# Nanobody design against YcgZ

The target is the two-component-system connector protein YcgZ from Enterobacterales.

Target sequence: MQQQRWTPGTNKALAPRFEMADMDIPTQQETLGQIVADILRAGQSVNRKAICARLLTKLDGVSSKEMEKHYHGLLALVLGRE

Starting nanobody, numbered sequentially along the chain: EVQLVESGGGLVQAGGSLRLFCAASGFSVDYYTMAWLRQAPGKRREWVADILMDGRIGYADSVKDRFTISRDNAKNTVSLQMNSLKPEDTAIYFCARAKNEDVFDHIRDPDRVDYWGQGTQVTVSS

The predicted pose of the binder on its target:
Amino acid sequence: MQQQRWTPGTNKALAPRFEMADMDIPTQQETLGQIVADILRAGQSVNRKAICARLLTKLDGVSSKEMEKHYHGLLALVLGRE
Amino acid sequence: EVQLVESGGGLVQAGGSLRLFCAASGFSVDYYTMAWLRQAPGKRREWVADILMDGRIGYADSVKDRFTISRDNAKNTVSLQMNSLKPEDTAIYFCARAKNEDVFDHIRDPDRVDYWGQGTQVTVSS
Repeated sequence: MQQQRWTPGTNKALAPRFEMADMDIPTQQETLGQIVADILRAGQSVNRKAICARLLTKLDGVSSKEMEKHYHGLLALVLGRE
Repeated sequence: EVQLVESGGGLVQAGGSLRLFCAASGFSVDYYTMAWLRQAPGKRREWVADILMDGRIGYADSVKDRFTISRDNAKNTVSLQMNSLKPEDTAIYFCARAKNEDVFDHIRDPDRVDYWGQGTQVTVSS
């Protein structure tokens, strides 16, 4: 159970707890790995369409700005924009 | 909250032009398949054009070479340039966003839409 504790992030110059909320942002590799595993468990083909559909569904449920940025970064990666 | 707001409709003479705009909020148009559909009186809503998540573009045969769809990521808008308008183009035009599972497919079926705008009337007089 984690509360009020700091975790590593991209900009950790310390601000009030709101700006540096204890965010456990996965790496891109961790999120993609979980998505690919989920697609395979569902008996579906792994491709850009399936990965993007899953990323968009995660965005629909997102409540944090940091996770939103994380999912947008993954979409850009999958679409070959970065 | 996802919202789509169309504008740019109006009355125009046959052969004229109009440009429709769809302002999106609550999501980035850059990461979805966006479409224009239209509904004439007494007819079913029909697909006009779309721009897919990966940038591919499609047009209905009836509007090909006359209409151009485009996306402006900075303004978070989708637009439809309509040239050489005909009376049969008269309809309410709707902006639409595809369901997440359909973002790599052209939205020829309205059942693939998860959000609609309110529509903007286009009337082409002879």

Every structure and outcome here is a computed view of the interface, and none is a lab measurement.

## 1. M53→I

The M53→I mutant should bind the target more avidly than the starting design. In CDR2, M53 rests against target C52 and L79 while its backbone hydrogen-bonds to target R81. Isoleucine keeps the L79 contact and the backbone bond but no longer reaches C52. No new contact explains the gain, though a shorter, stiffer hydrophobic side chain may settle against L79 at less cost than flexible methionine. This candidate becomes the reference, the design on which further swaps are made.

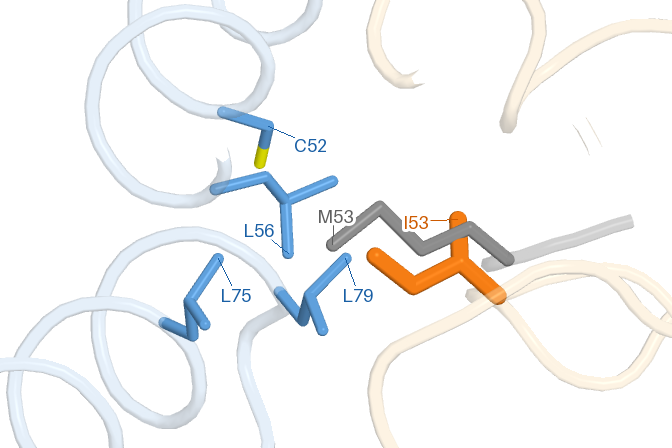
M53→I beside target C52, L56, L75 and L79, with the old side chain in gray, the new one in orange and target residues in blue. In every panel, a dashed line is a polar contact in that particular model; the discussion ignores those that don't recur across predictions.

## 2. D30→S + N100→L

Against the reference, D30→S + N100→L is predicted to leave the nanobody a far poorer binder. D30 in CDR1 forms a salt bridge and a backbone hydrogen bond with target R81. N100 in CDR3 lies against target L56 and hydrogen-bonds to T57 and D60. The candidate cannot be placed reliably on the target, so its contacts are unknown. Serine lacks the charge for the salt bridge and leucine lacks the hydrogen-bonding amide, and either loss could be responsible.

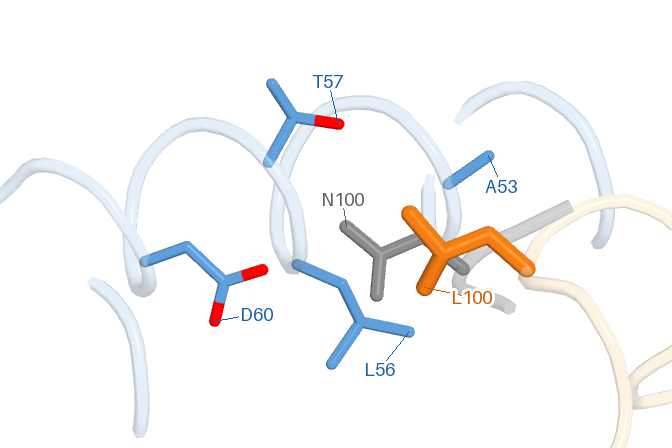
N100→L beside target A53, L56, T57 and D60.

## 3. S28→G + D30→Q

The modelled interface after S28→G + D30→Q is plausibly less stable than the reference's. S28 in CDR1 only grazes target H72, and glycine makes no lasting contact. Q30 merely brushes target R81, without aspartate's salt bridge or backbone bond. Elsewhere, binder Y31 comes away from R81, and binder R97 loses its salt bridge to target D60. A loosened hold on R81 is a likely cause, although glycine may also make the loop too flexible.

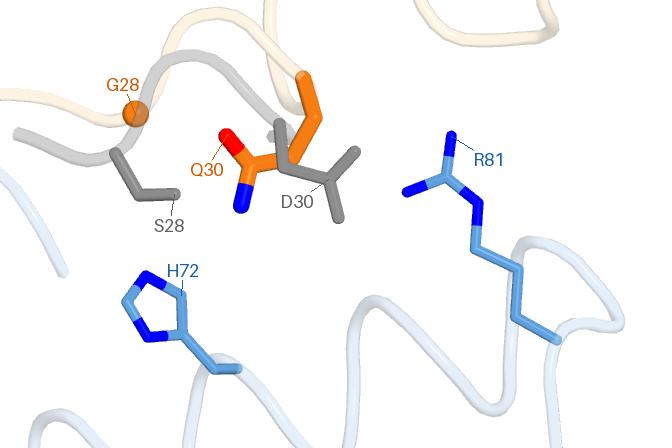
S28→G + D30→Q beside target H72 and R81.

## 4. N100→G

The N100→G mutant is expected to bind far less avidly than the reference. Glycine removes the side chain that lies on target L56, including the amide suited to hydrogen bonding with T57 and D60, and no dependable binding arrangement emerges. Because this swap comes alone, it shows that N100 matters to the prediction. Asparagine probably anchors CDR3 on this helix, and it may also help the loop hold its shape.

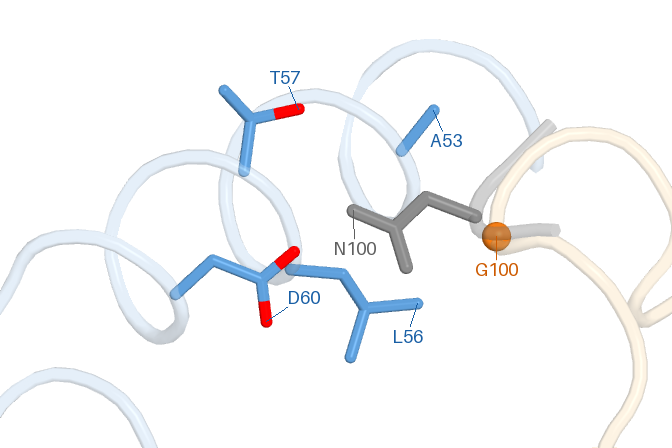
N100→G beside target A53, L56, T57 and D60.

## 5. D30→F + D105→E

Against the reference, D30→F + D105→E is predicted to make the nanobody a better binder. F30 gives up the salt bridge to target R81 but keeps the backbone bond and lies against the arginine, whose flat, charged end generally suits an aromatic ring. In CDR3, the salt bridge from D105 to target K49 dwindles to a light touch with glutamate. Binder Y32 also gains contact with target L59. The ring on R81 is an appealing explanation, but neither swap is tested alone. Both carry forward into the new reference.

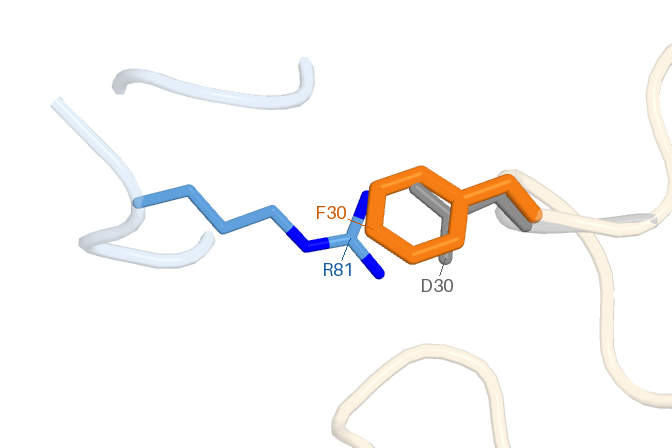
D30→F beside target R81.

## 6. Y32→F + R97→H

After Y32→F + R97→H, the predicted interface is much less stable than the reference's. Y32 in CDR1 sits against target L56 and L59 and hydrogen-bonds to D60, whereas phenylalanine, lacking the hydroxyl, retains only L56. R97 in CDR3 forms a salt bridge with the same D60, while the shorter, mostly neutral histidine finds no steady partner. Binder E105 picks up a salt bridge to target K49 without rescuing the candidate. Both swaps take a partner away from D60, which probably explains the drop.

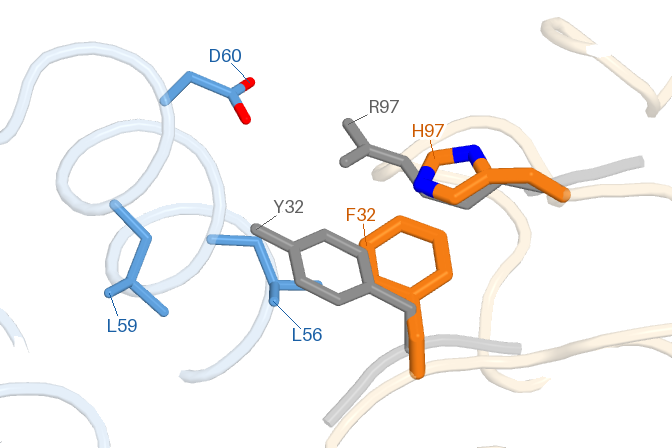
Y32→F + R97→H beside target L56, L59 and D60.

## 7. F104→I

The F104→I mutant is predicted to bind much less avidly than the reference. The ring of F104 in CDR3 spans target R48, K49, C52 and L79, and isoleucine reaches only K49. The salt bridge between binder E105 and target K49 appears again but does not compensate. Hydrophobic character alone seems insufficient here, as the patch appears to need the breadth and reach of a ring.

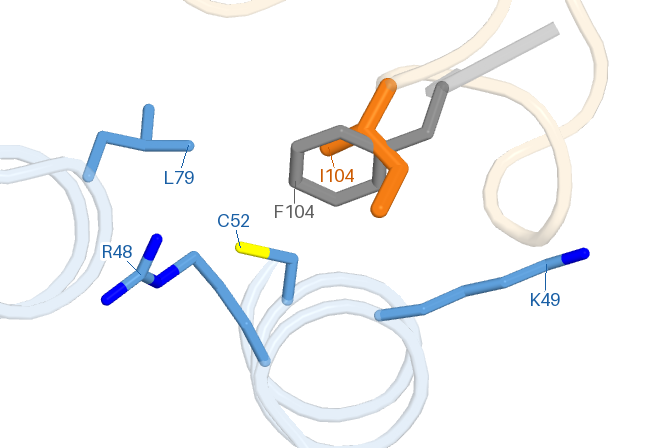
F104→I beside target R48, K49, C52 and L79.

## 8. N100→Y + F104→Y

Compared with the reference, N100→Y + F104→Y is predicted to give a far poorer binder. The reference uses N100 to engage target L56, T57 and D60, and F104 to cover the patch around target C52. The candidate has no trustworthy placement from which to read new contacts. Tyrosine may be too bulky at 100, or its hydroxyl may be unwelcome at 104. Since N100 is already known to be sensitive, this result says little about F104→Y alone.

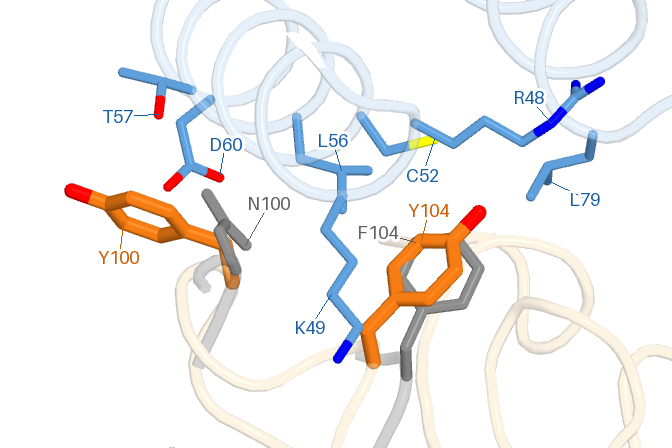
N100→Y + F104→Y beside target R48, K49, C52, L56, T57, D60 and L79.

## 9. S28→N + N100→T

The computed interface after S28→N + N100→T is plausibly far less stable than the reference's. S28 has only a glancing contact with target H72, while N100 hydrogen-bonds to target T57 and D60. How the candidate sits on the target is uncertain. Threonine is polar, but its short, branched side chain may be unable to reproduce the amide's bonds. That makes N100→T the likelier cause, without clearing S28→N.

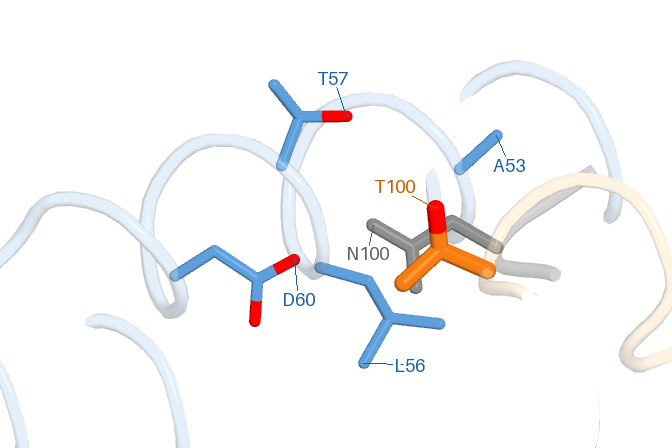
N100→T beside target A53, L56, T57 and D60.

## 10. Y32→L + E101→Y

The Y32→L + E101→Y mutant is expected to bind less avidly than the reference. Leucine at 32 still meets target L56 but loses tyrosine's contact with L59 and its hydrogen bond to D60. Position 101 in CDR3 skims target K49 and A53 with either side chain. The contacts therefore point to position 32, where leucine offers D60 nothing, although the swap at 101 may contribute.

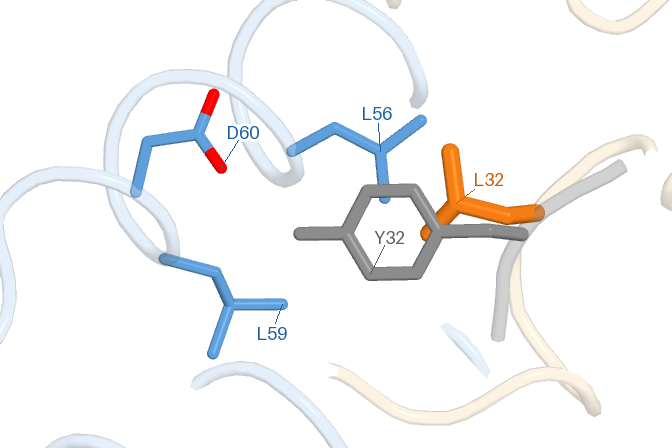
Y32→L beside target L56, L59 and D60.

## 11. Y32→D + D54→L

Against the reference, Y32→D + D54→L is predicted to leave a much poorer binder. Y32 bridges target L56, L59 and D60, whereas D54 in CDR2 hardly reaches target L79. The candidate settles into no convincing position, so any explanation rests on chemistry. Aspartate at 32 removes a ring from the leucines and would bring negative charge close to D60. That seems the larger problem, but the effect of D54→L cannot be separated from it.

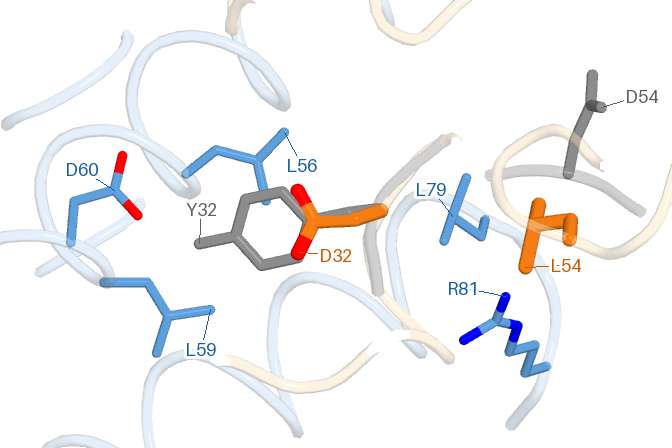
Y32→D + D54→L laid onto the reference's pose, beside target L56, L59, D60, L79 and R81.

## 12. I53→E

With I53→E, the modelled interface is far less stable than the reference's. I53 rests on target L79 and bonds through its backbone to R81, and the glutamate variant cannot be positioned with confidence. Although an acid might seem a good match for the nearby arginine, this side chain faces a largely hydrophobic surface. Burying a charge there probably costs more than R81 could repay.

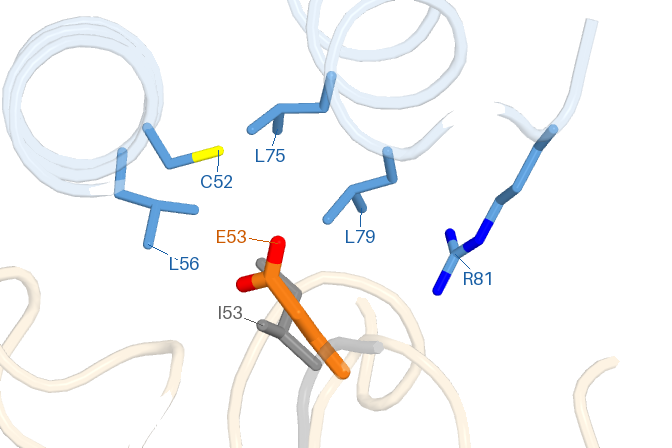
I53→E laid onto the reference's pose, beside target C52, L56, L75, L79 and R81.

## 13. E101→K

The E101→K mutant is predicted to bind less avidly than the reference. Both glutamate and lysine only brush target K49 and A53, so the direct contacts do not explain the result. Elsewhere, binder Y32 loses target L59, while binder E105 gains a salt bridge to K49. Reversing the charge near a target lysine may be unfavorable, or it may shift how the loops sit.

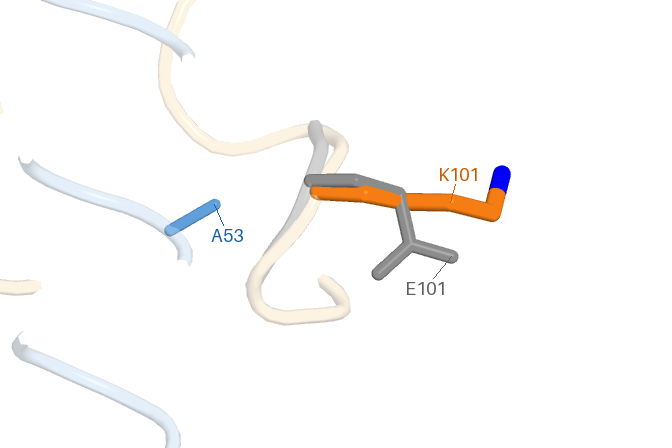
E101→K beside target A53.

## 14. F30→R + I53→L

Relative to the reference, F30→R + I53→L is predicted to produce a far poorer binder. R30 loses both the packing and the backbone bond that F30 makes with target R81, and it sets one positive charge beside another. Binder Y31 also loses its contact with R81. L53 preserves isoleucine's contact with target L79 and its backbone bond to R81. Repulsion at position 30 is thus the more likely cause, though leucine's different shape may play a part.

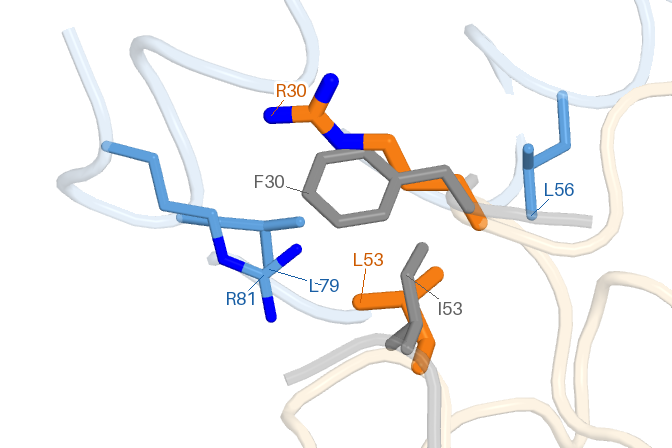
F30→R + I53→L beside target L56, L79 and R81.

## 15. Y32→R

The modelled interface after Y32→R is plausibly more stable than the reference's. Arginine gives up tyrosine's contact with target L59, stays against L56 and replaces the hydrogen bond to D60 with a salt bridge. Its long aliphatic stem and charged tip seem well matched to a leucine with an acid one helical turn away. This reading also fits the candidates carrying F, L or D at 32, whose side chains are all poor partners for D60. The swap carries forward into the new reference.

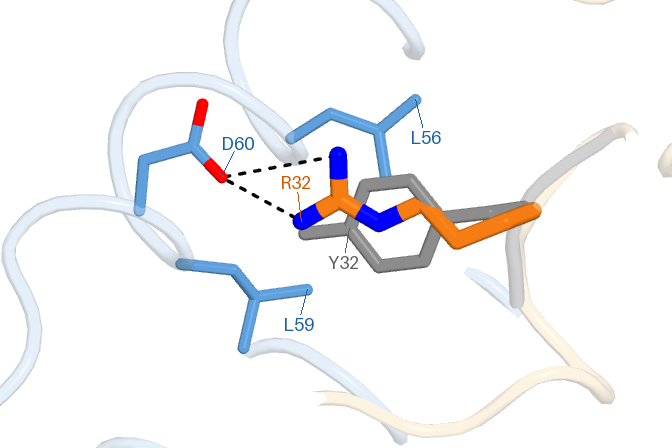
Y32→R beside target L56, L59 and D60.

## 16. F30→Y

The F30→Y mutant is expected to bind about as well as the reference. Tyrosine lies against target R81 and keeps the backbone hydrogen bond, just as phenylalanine does. The added hydroxyl makes no new contact, which suggests that the shared ring is the useful feature. The reference keeps F30.

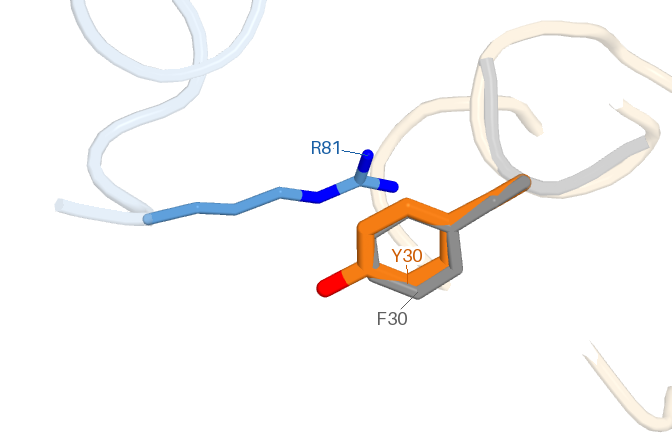
F30→Y beside target R81.

## Final design

The best design overall is candidate 15, which carries D30→F + Y32→R + M53→I + D105→E. It is predicted to bind far better than the starting nanobody, and its interface is modelled with confidence.

Final sequence: EVQLVESGGGLVQAGGSLRLFCAASGFSVFYRTMAWLRQAPGKRREWVADILIDGRIGYADSVKDRFTISRDNAKNTVSLQMNSLKPEDTAIYFCARAKNEDVFEHIRDPDRVDYWGQGTQVTVSS

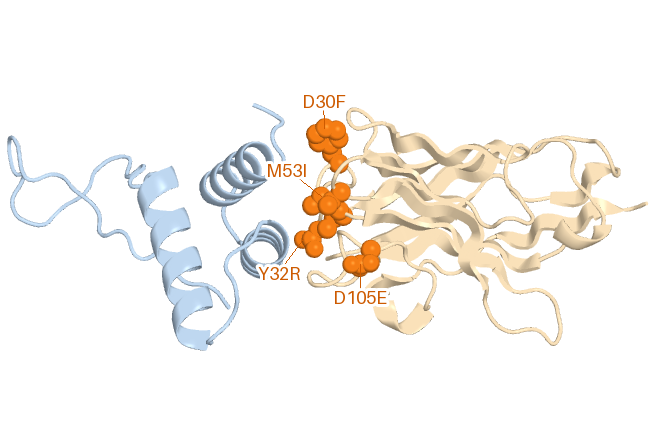
The whole final complex, with the target in pale blue, the binder in pale orange and the side chains that differ from the start as orange spheres.

## What YcgZ wants from a binder

Around target L56 and D60, the predictions favor side chains that cover the leucine and offer the acid a positive charge or a hydrogen bond. Binder R32 and R97 form salt bridges with D60, N100 hydrogen-bonds to T57 and D60, and R32, N100 and V103 lie against L56. Asparagine is worth keeping at 100, since every candidate that replaces it fares far worse, although only glycine is tested alone.

On the neighboring surface, they favor well-fitted hydrophobic groups: the ring of binder F104 across target R48, K49, C52 and L79, and isoleucine at binder 53 against L79. Target R81 takes backbone hydrogen bonds from binder 30 and 53, and either F or Y at 30 can lie against it. Binder Y31, which is never varied, covers target H72, L75, A76 and R81.

The predictions argue against an acid at binder 53, isoleucine in place of the ring at 104, and lysine at 101. Paired swaps also suggest avoiding a positive charge at 30, an acidic or purely hydrophobic residue at 32, and the loss of R97. A salt bridge from binder 105 to target K49 appears dispensable, as the final design lacks it and several poorer candidates have it.